# Fitting a minibinder to lactoylglutathione lyase

The surface this binder covers is a stretch of β-sheet, bordered by loops and a helix, on lactoylglutathione lyase from Sphingobium.

Target sequence: MIDHIGFAVSDAGRSRDFYDELLGAIGLRRLRTVAAAENGSGGDAHGYGRDEDAFFWFGDNEAVGEGTHVAFRVENRAMVHAFHAAGLRAGGKDNGAPGLRPRYGASYYAAFILDPDGINVEAVCYAMEEPSASVDGDAP

Starting binder, 77 residues: RRYTLRFEPLPPLPGAPPDRGRARLFVLDERGRPVDSIELAVSLPAKFEPTDSHDDPDGDRLNFRLNGNPWHLVVRD

A model of the two together, with the target as the first chain:
């Protein structure tokens, strides 16, 4: 089973401050920090997740390349809005306001922020209640 | 025990921006069978380069570059 995934950033402290705000808006927390002295790689690393599971990591011991895109699935559209607002507050750059993206699917609702390194970060919500389904009329 | 990675580009969604892609990254066992996978959003053109890996008792770390960025994926039994 995949335990976690991680990538490089240019400045782990700057990225930490950004992602604390951004990911906090969608219920994720910084659960782990590995200091450069402990890492052996010469860079700090931070891990984010839920319920003691740190599944999203970054560290600053290598140069950042182009074209990184990371997407977080969230439960509802309000969280997509909170993500985008928090990203702007944290100093990120708007890369797509919350809204439907029908080209990606009828219920695909997403927002996009560029992080301090220009990494494209997305929150996406799907309609889990099958928005195209016929309604039988007797909802509780 | 020993895992490798396979990067498989996915077809672009109709109407997607020309620089936006998706891919699936498979974790393969020693017989080349997929045992897990994750979907990644990627900027196009996508360049995937596995680099090195470490097998150890607590987990297997698989390093790669995606569009020049260093990434790692940890697999646990």

Every structure and binding effect here is computed, not measured. Each round makes replacements in the running best binder, and only improvements carry forward.

## Round 1: p.Pro70Ser

How should p.Pro70Ser rank against the starting design in predicted binding? Far above it. In the binder's sixth strand, serine keeps proline's backbone hydrogen bond to target Ala8 and its contact with Glu62, and adds hydrogen bonding to the Ala63 backbone. Serine's backbone NH and hydroxyl, both absent from proline, probably explain the gain. Ser70 carries forward.

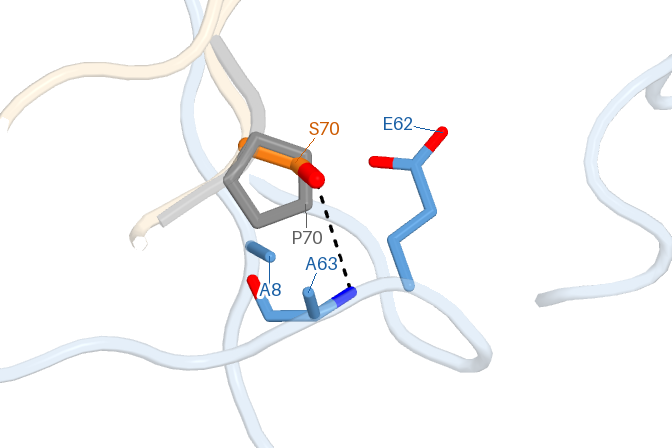
Binder p.Pro70Ser, with the old side chain gray and the new orange, beside target Ala8, Glu62 and Ala63 in blue. Here and below, any dashes link polar atoms that lie close in one sampled model; the text goes by what most predictions agree on, which may be fewer bonds.

## Round 2: p.Asp55Phe

Is the binder worse after p.Asp55Phe than the running best? Yes, it is predicted to bind worse. Neither residue at this fourth-strand position keeps contact with the target. The cost may be indirect, since binder Asp58 loses its salt bridge to target Arg32, although binder Asn69 gains a hydrogen bond to target Thr68.

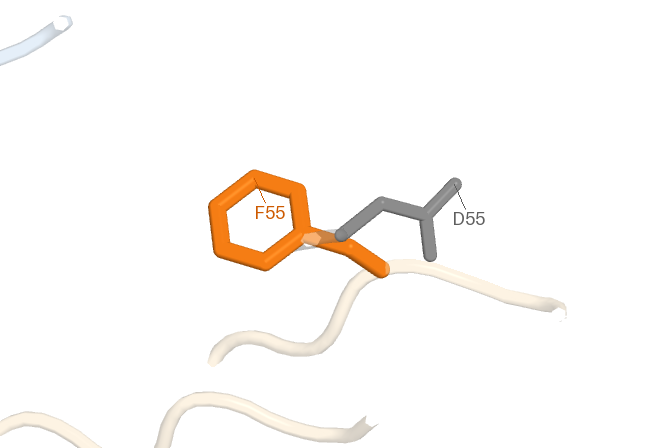
Binder p.Asp55Phe, with no target residue near enough to draw.

## Round 3: p.Ala41Leu

Is p.Ala41Leu neutral for binding? Yes, as modelled. Both side chains rest against target His69 from the third strand, and leucine's extra bulk finds no new partner.

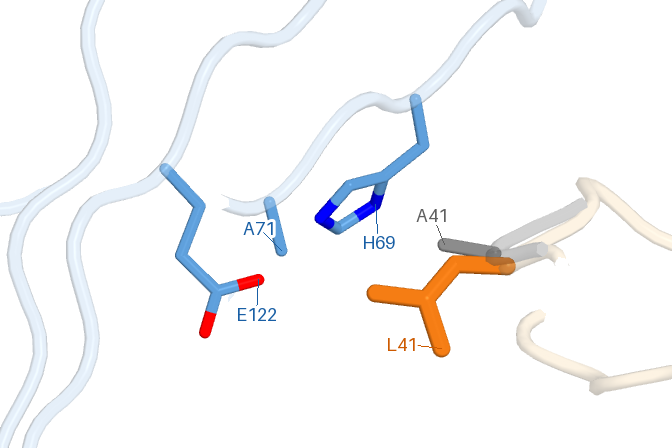
Binder p.Ala41Leu with target His69, Ala71 and Glu122.

## Round 4: p.Arg65Glu/p.Ser70Leu/p.Val75Phe

What happens to predicted affinity with p.Arg65Glu/p.Ser70Leu/p.Val75Phe? It falls sharply, and the binder cannot be placed reliably. Binder Arg65 and Val75 only graze the target beforehand, whereas Ser70 bonds to target Ala63. Losing the hydroxyl may matter, but the three effects cannot be separated.

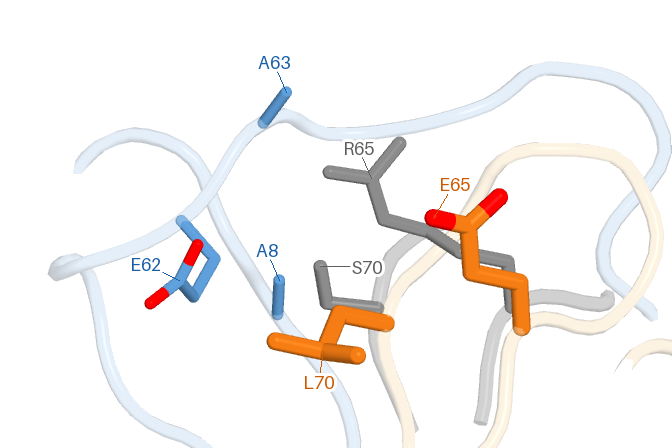
Binder p.Arg65Glu/p.Ser70Leu near target Ala8, Glu62 and Ala63.

## Round 5: p.Ser37Thr/p.Arg61Glu/p.Ser70Gly

If we swap in p.Ser37Thr/p.Arg61Glu/p.Ser70Gly, does the binder hold on differently? Yes, its predicted hold is much weaker. Position 37 still just brushes target Ile2. Reversing the charge at 61 removes a salt bridge to target Glu62, while Gly70 keeps the backbone pairing but loses serine's other contacts. Either loss could contribute.

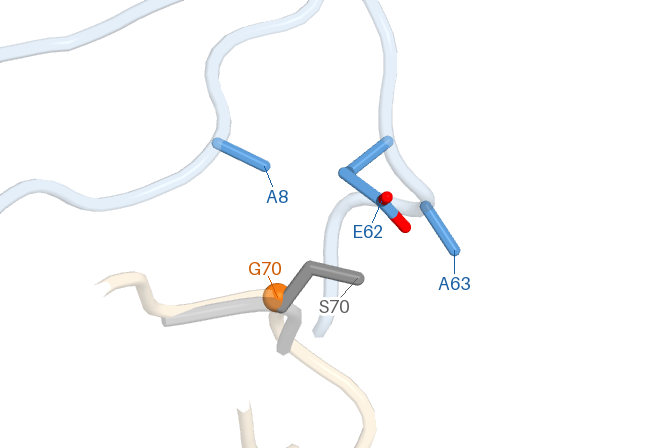
Binder p.Ser70Gly with target Ala8, Glu62 and Ala63.

## Round 6: p.Ala41Pro/p.Leu44Ala/p.Asp60Tyr

Where does p.Ala41Pro/p.Leu44Ala/p.Asp60Tyr rank against the running best? Above it in predicted binding. Binder Pro41 touches target Val70 as well as His69, while positions 44 and 60 make no lasting contact before or after. The compact ring may fit this strand well, though its effect is not isolated. All three replacements carry forward.

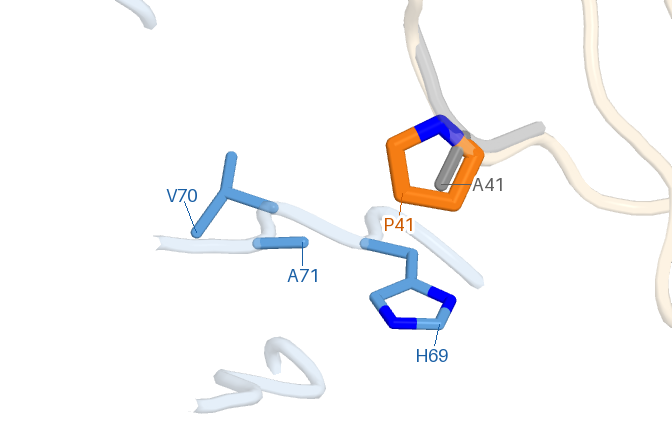
Binder p.Ala41Pro beside target His69, Val70 and Ala71.

## Round 7: p.Ser70Asp

Does p.Ser70Asp make a worse binder? Yes, the prediction is far worse. Aspartate preserves the hydrogen bonds to target Ala8 and Ala63 but brings a negative charge close to Glu62, so repulsion is a likely cause. Binder Asp58 also loses its salt bridge.

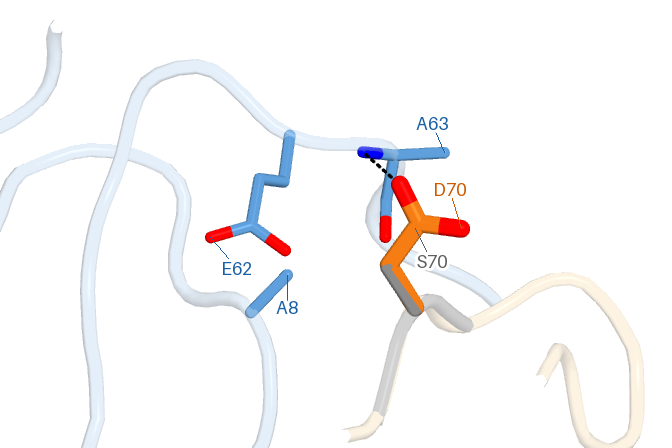
Binder p.Ser70Asp with target Ala8, Glu62 and Ala63.

## Round 8: p.Ala16Ile/p.Asp58Gln/p.Ser70Met

Is p.Ala16Ile/p.Asp58Gln/p.Ser70Met a neutral change? No, it is computed to be very detrimental. In the binder's loops, Ile16 reaches target Arg103, but uncharged Gln58 gives up the salt bridge to target Arg32. Binder Met70 loses the bonds to target Ala63. These polar losses plausibly outweigh the new packing.

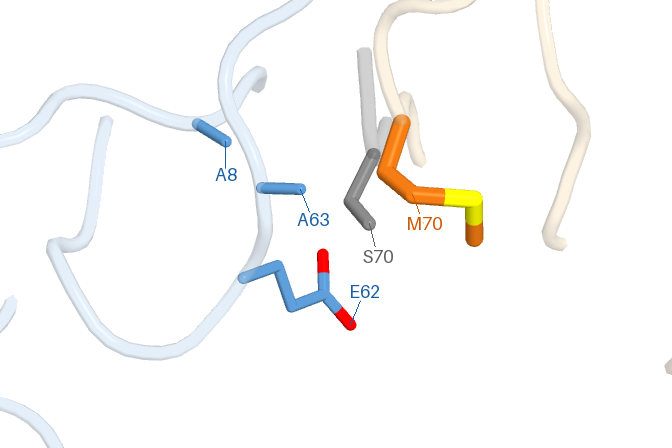
Binder p.Ser70Met near target Ala8, Glu62 and Ala63.

## Round 9: p.Asn67Ser

How does predicted affinity respond to p.Asn67Ser? It falls. Both versions of this loop residue only skim target Gly65 and Glu66, so the contacts leave the result unexplained.

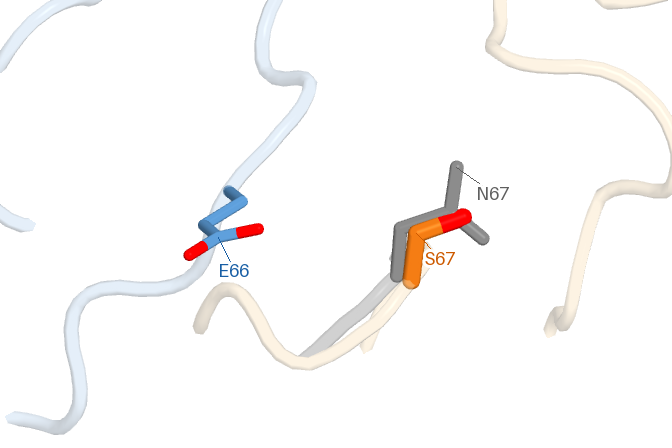
Binder p.Asn67Ser beside target Glu66.

## Round 10: p.Asp36Ile

With p.Asp36Ile swapped in, does the grip change? Yes, it is expected to weaken greatly. From the third strand, aspartate lies against target Met1 and Ile2 and hydrogen bonds to the Ile2 backbone. Isoleucine's side chain cannot make that bond, which may be why no dependable bound arrangement emerges.

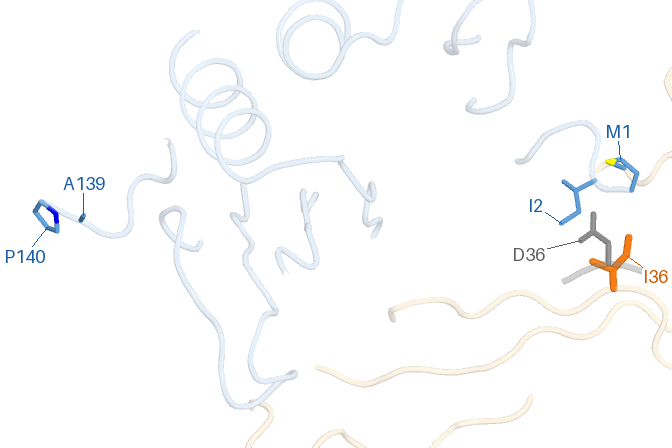
Binder p.Asp36Ile with target Met1, Ile2, Ala139 and Pro140.

## Round 11: p.Pro17Leu/p.Ile38Glu/p.Leu40His

How should we rank p.Pro17Leu/p.Ile38Glu/p.Leu40His? Far below the running best in predicted binding. Loop position 17 remains marginal. On the third strand, Glu38 keeps contact with target Ile2 but loses Ile5, which His40 now hardly reaches. Polar side chains probably suit this hydrophobic patch poorly, though binder Asp58 loses its contacts too.

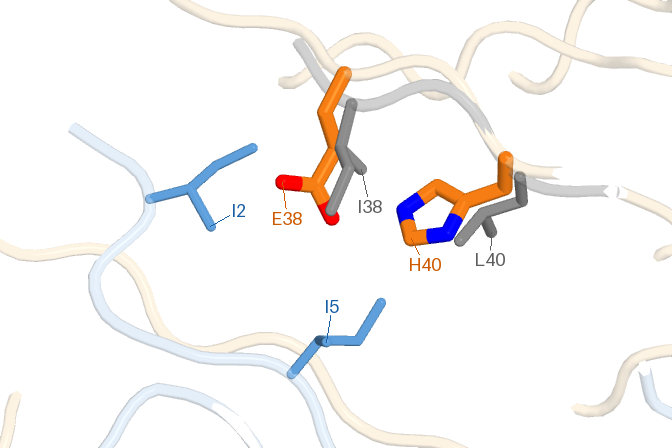
Binder p.Ile38Glu/p.Leu40His beside target Ile2 and Ile5.

## Round 12: p.Ser43Pro/p.Asn69His/p.Trp71Phe

Is the binder worse after p.Ser43Pro/p.Asn69His/p.Trp71Phe? No, modelled binding is about the same. Binder Pro43 loses a hydrogen bond to target Gly67, and the smaller Phe71 no longer reaches target Ile5 or Val70. Binder His69, however, adds packing and a hydrogen bond to target Thr68. Gains and losses may cancel.

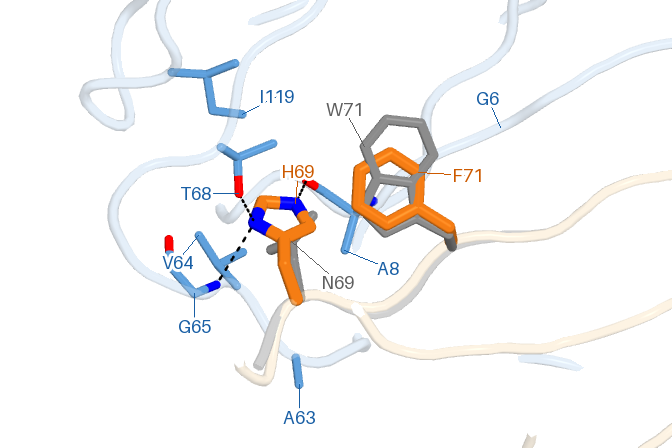
Binder p.Asn69His/p.Trp71Phe among target residues including Ala8, Gly65, Thr68 and Ile119.

## Round 13: p.Arg61Met/p.Arg65Phe/p.Asn69Tyr

Is p.Arg61Met/p.Arg65Phe/p.Asn69Tyr neutral? No, predicted binding suffers badly, and the complex becomes uncertain. Both fifth-strand arginines are peripheral beforehand, but binder Asn69 bonds to the backbone of target Ala8 and Gly65. Tyrosine may be too large there, though it is not tested alone.

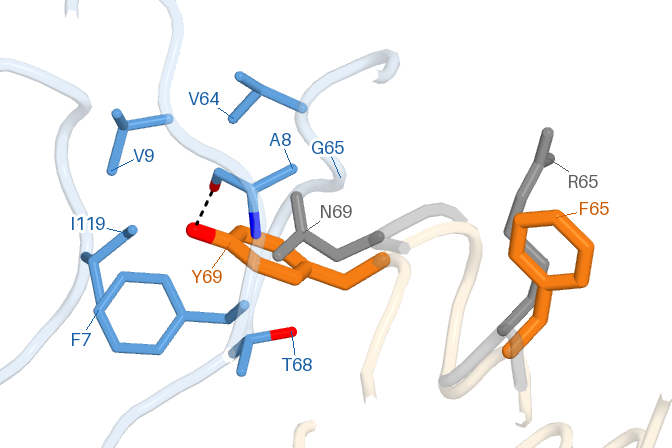
Binder p.Arg65Phe/p.Asn69Tyr near target residues including Ala8, Val64 and Gly65.

## Round 14: p.Leu73Tyr

What does p.Leu73Tyr do to predicted affinity? It lowers it steeply. Leucine nestles against target Ile2 and Ile5 from the sixth strand; with tyrosine, there is no trustworthy placement. A larger ring with a polar tip probably cannot fit this greasy spot.

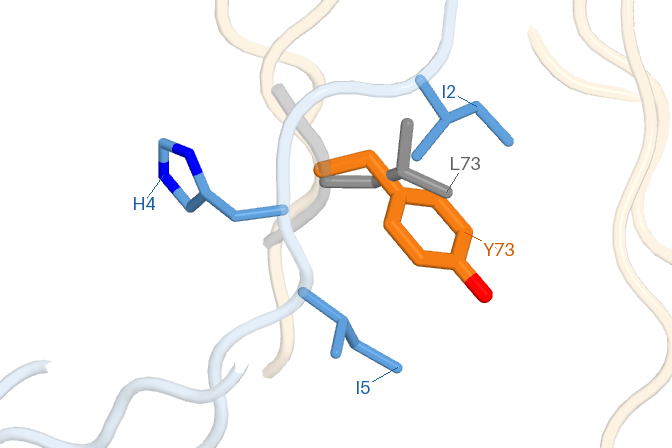
Binder p.Leu73Tyr with target Ile2, His4 and Ile5.

## Round 15: p.Pro41Tyr

If we substitute p.Pro41Tyr, is the hold any different? Yes, the modelled hold weakens. Tyrosine still meets target His69 but trades Val70 for Ala71. Binder Leu13 leaves target Tyr104, and binder Asn69 loses its bond to target Gly65, suggesting that the large ring shifts the binder.

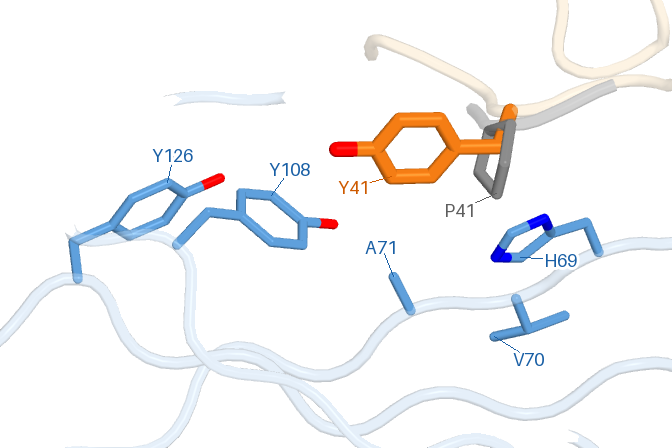
Binder p.Pro41Tyr with target His69, Val70, Ala71, Tyr108 and Tyr126.

## Round 16: p.Arg65Phe/p.Asn69Trp/p.Val74Gln

Where does p.Arg65Phe/p.Asn69Trp/p.Val74Gln stand in predicted binding? Far below the running best, with no credible docking. Tryptophan may crowd the target loop at Val64 and Gly65, and glutamine may unsettle valine's strand pairing with target Asp3 and His4. Binder Phe65, shared with round 13, could also be responsible.

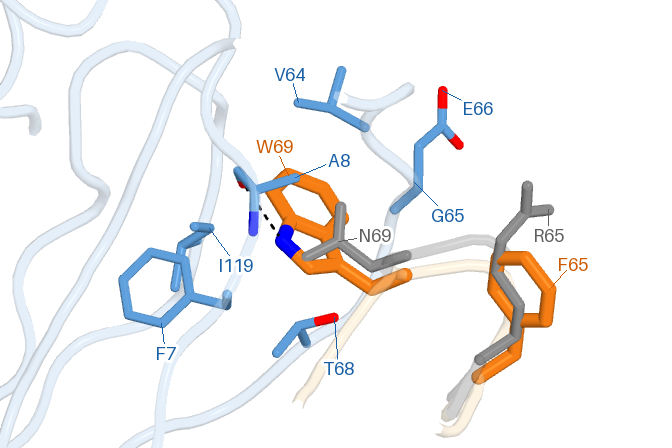
Binder p.Arg65Phe/p.Asn69Trp near target residues including Ala8, Val64 and Gly65.

## Round 17: p.Ile38Met

Does p.Ile38Met leave us with a worse binder? No, it is predicted to bind about the same. Methionine covers target Ile2 and Ile5 as isoleucine does, suggesting that hydrophobicity matters more here than exact shape.

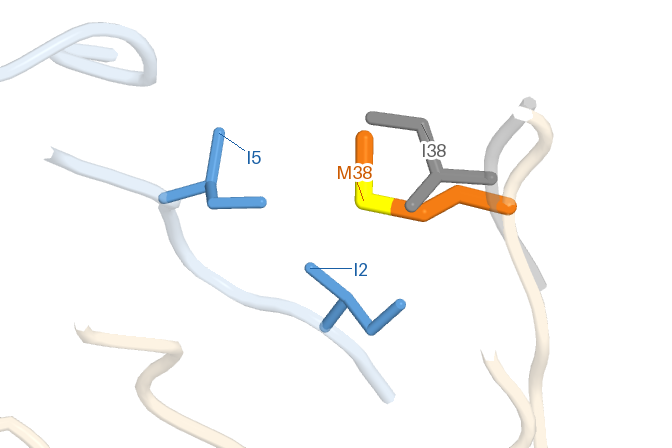
Binder p.Ile38Met beside target Ile2 and Ile5.

## What does this target want?

The overall best design carries p.Ala41Pro/p.Leu44Ala/p.Asp60Tyr/p.Ser70 in place of Pro70, and is predicted to bind far better than the start.

Its sequence: RRYTLRFEPLPPLPGAPPDRGRARLFVLDERGRPVDSIELPVSAPAKFEPTDSHDDPDGYRLNFRLNGNSWHLVVRD

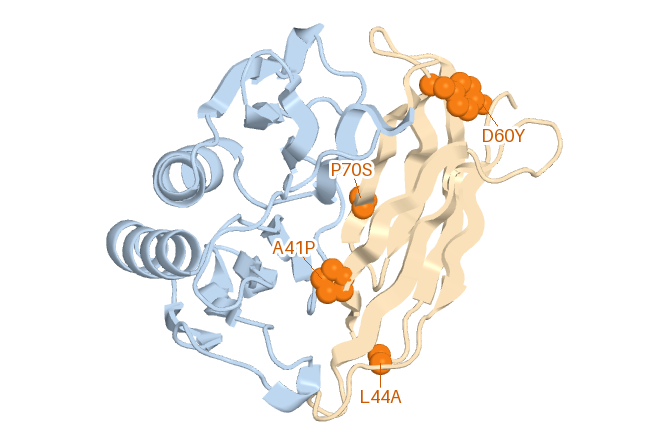
The whole final complex, target pale blue and binder pale orange, with side chains changed from the start as orange spheres.

The predictions favor a binder that extends the target's sheet, pairing the backbone of binder residues 70, 72, 74 and 76 with the target strand from Met1 to Ala8. At 70 they favor serine, which is small, uncharged and able to bond to target Ala63.

They also favor hydrophobic side chains at binder 38, 40 and 73 over target Ile2 and Ile5, a hydrogen-bonding aspartate at binder 36, a compact residue at 41, asparagine at 67 and a modestly sized polar residue at 69. Binder Arg20, Asp58 and Arg76 form salt bridges with target Glu122, Arg32 and Asp3, respectively, although no round isolates their value.

The modelled results argue against proline or negative charge at binder 70, isoleucine at 36, phenylalanine at 55, and tyrosine at 41 or 73. Less certainly, because those replacements come in groups, they discourage polar residues at 38 and 40 and large aromatics at 65 and 69.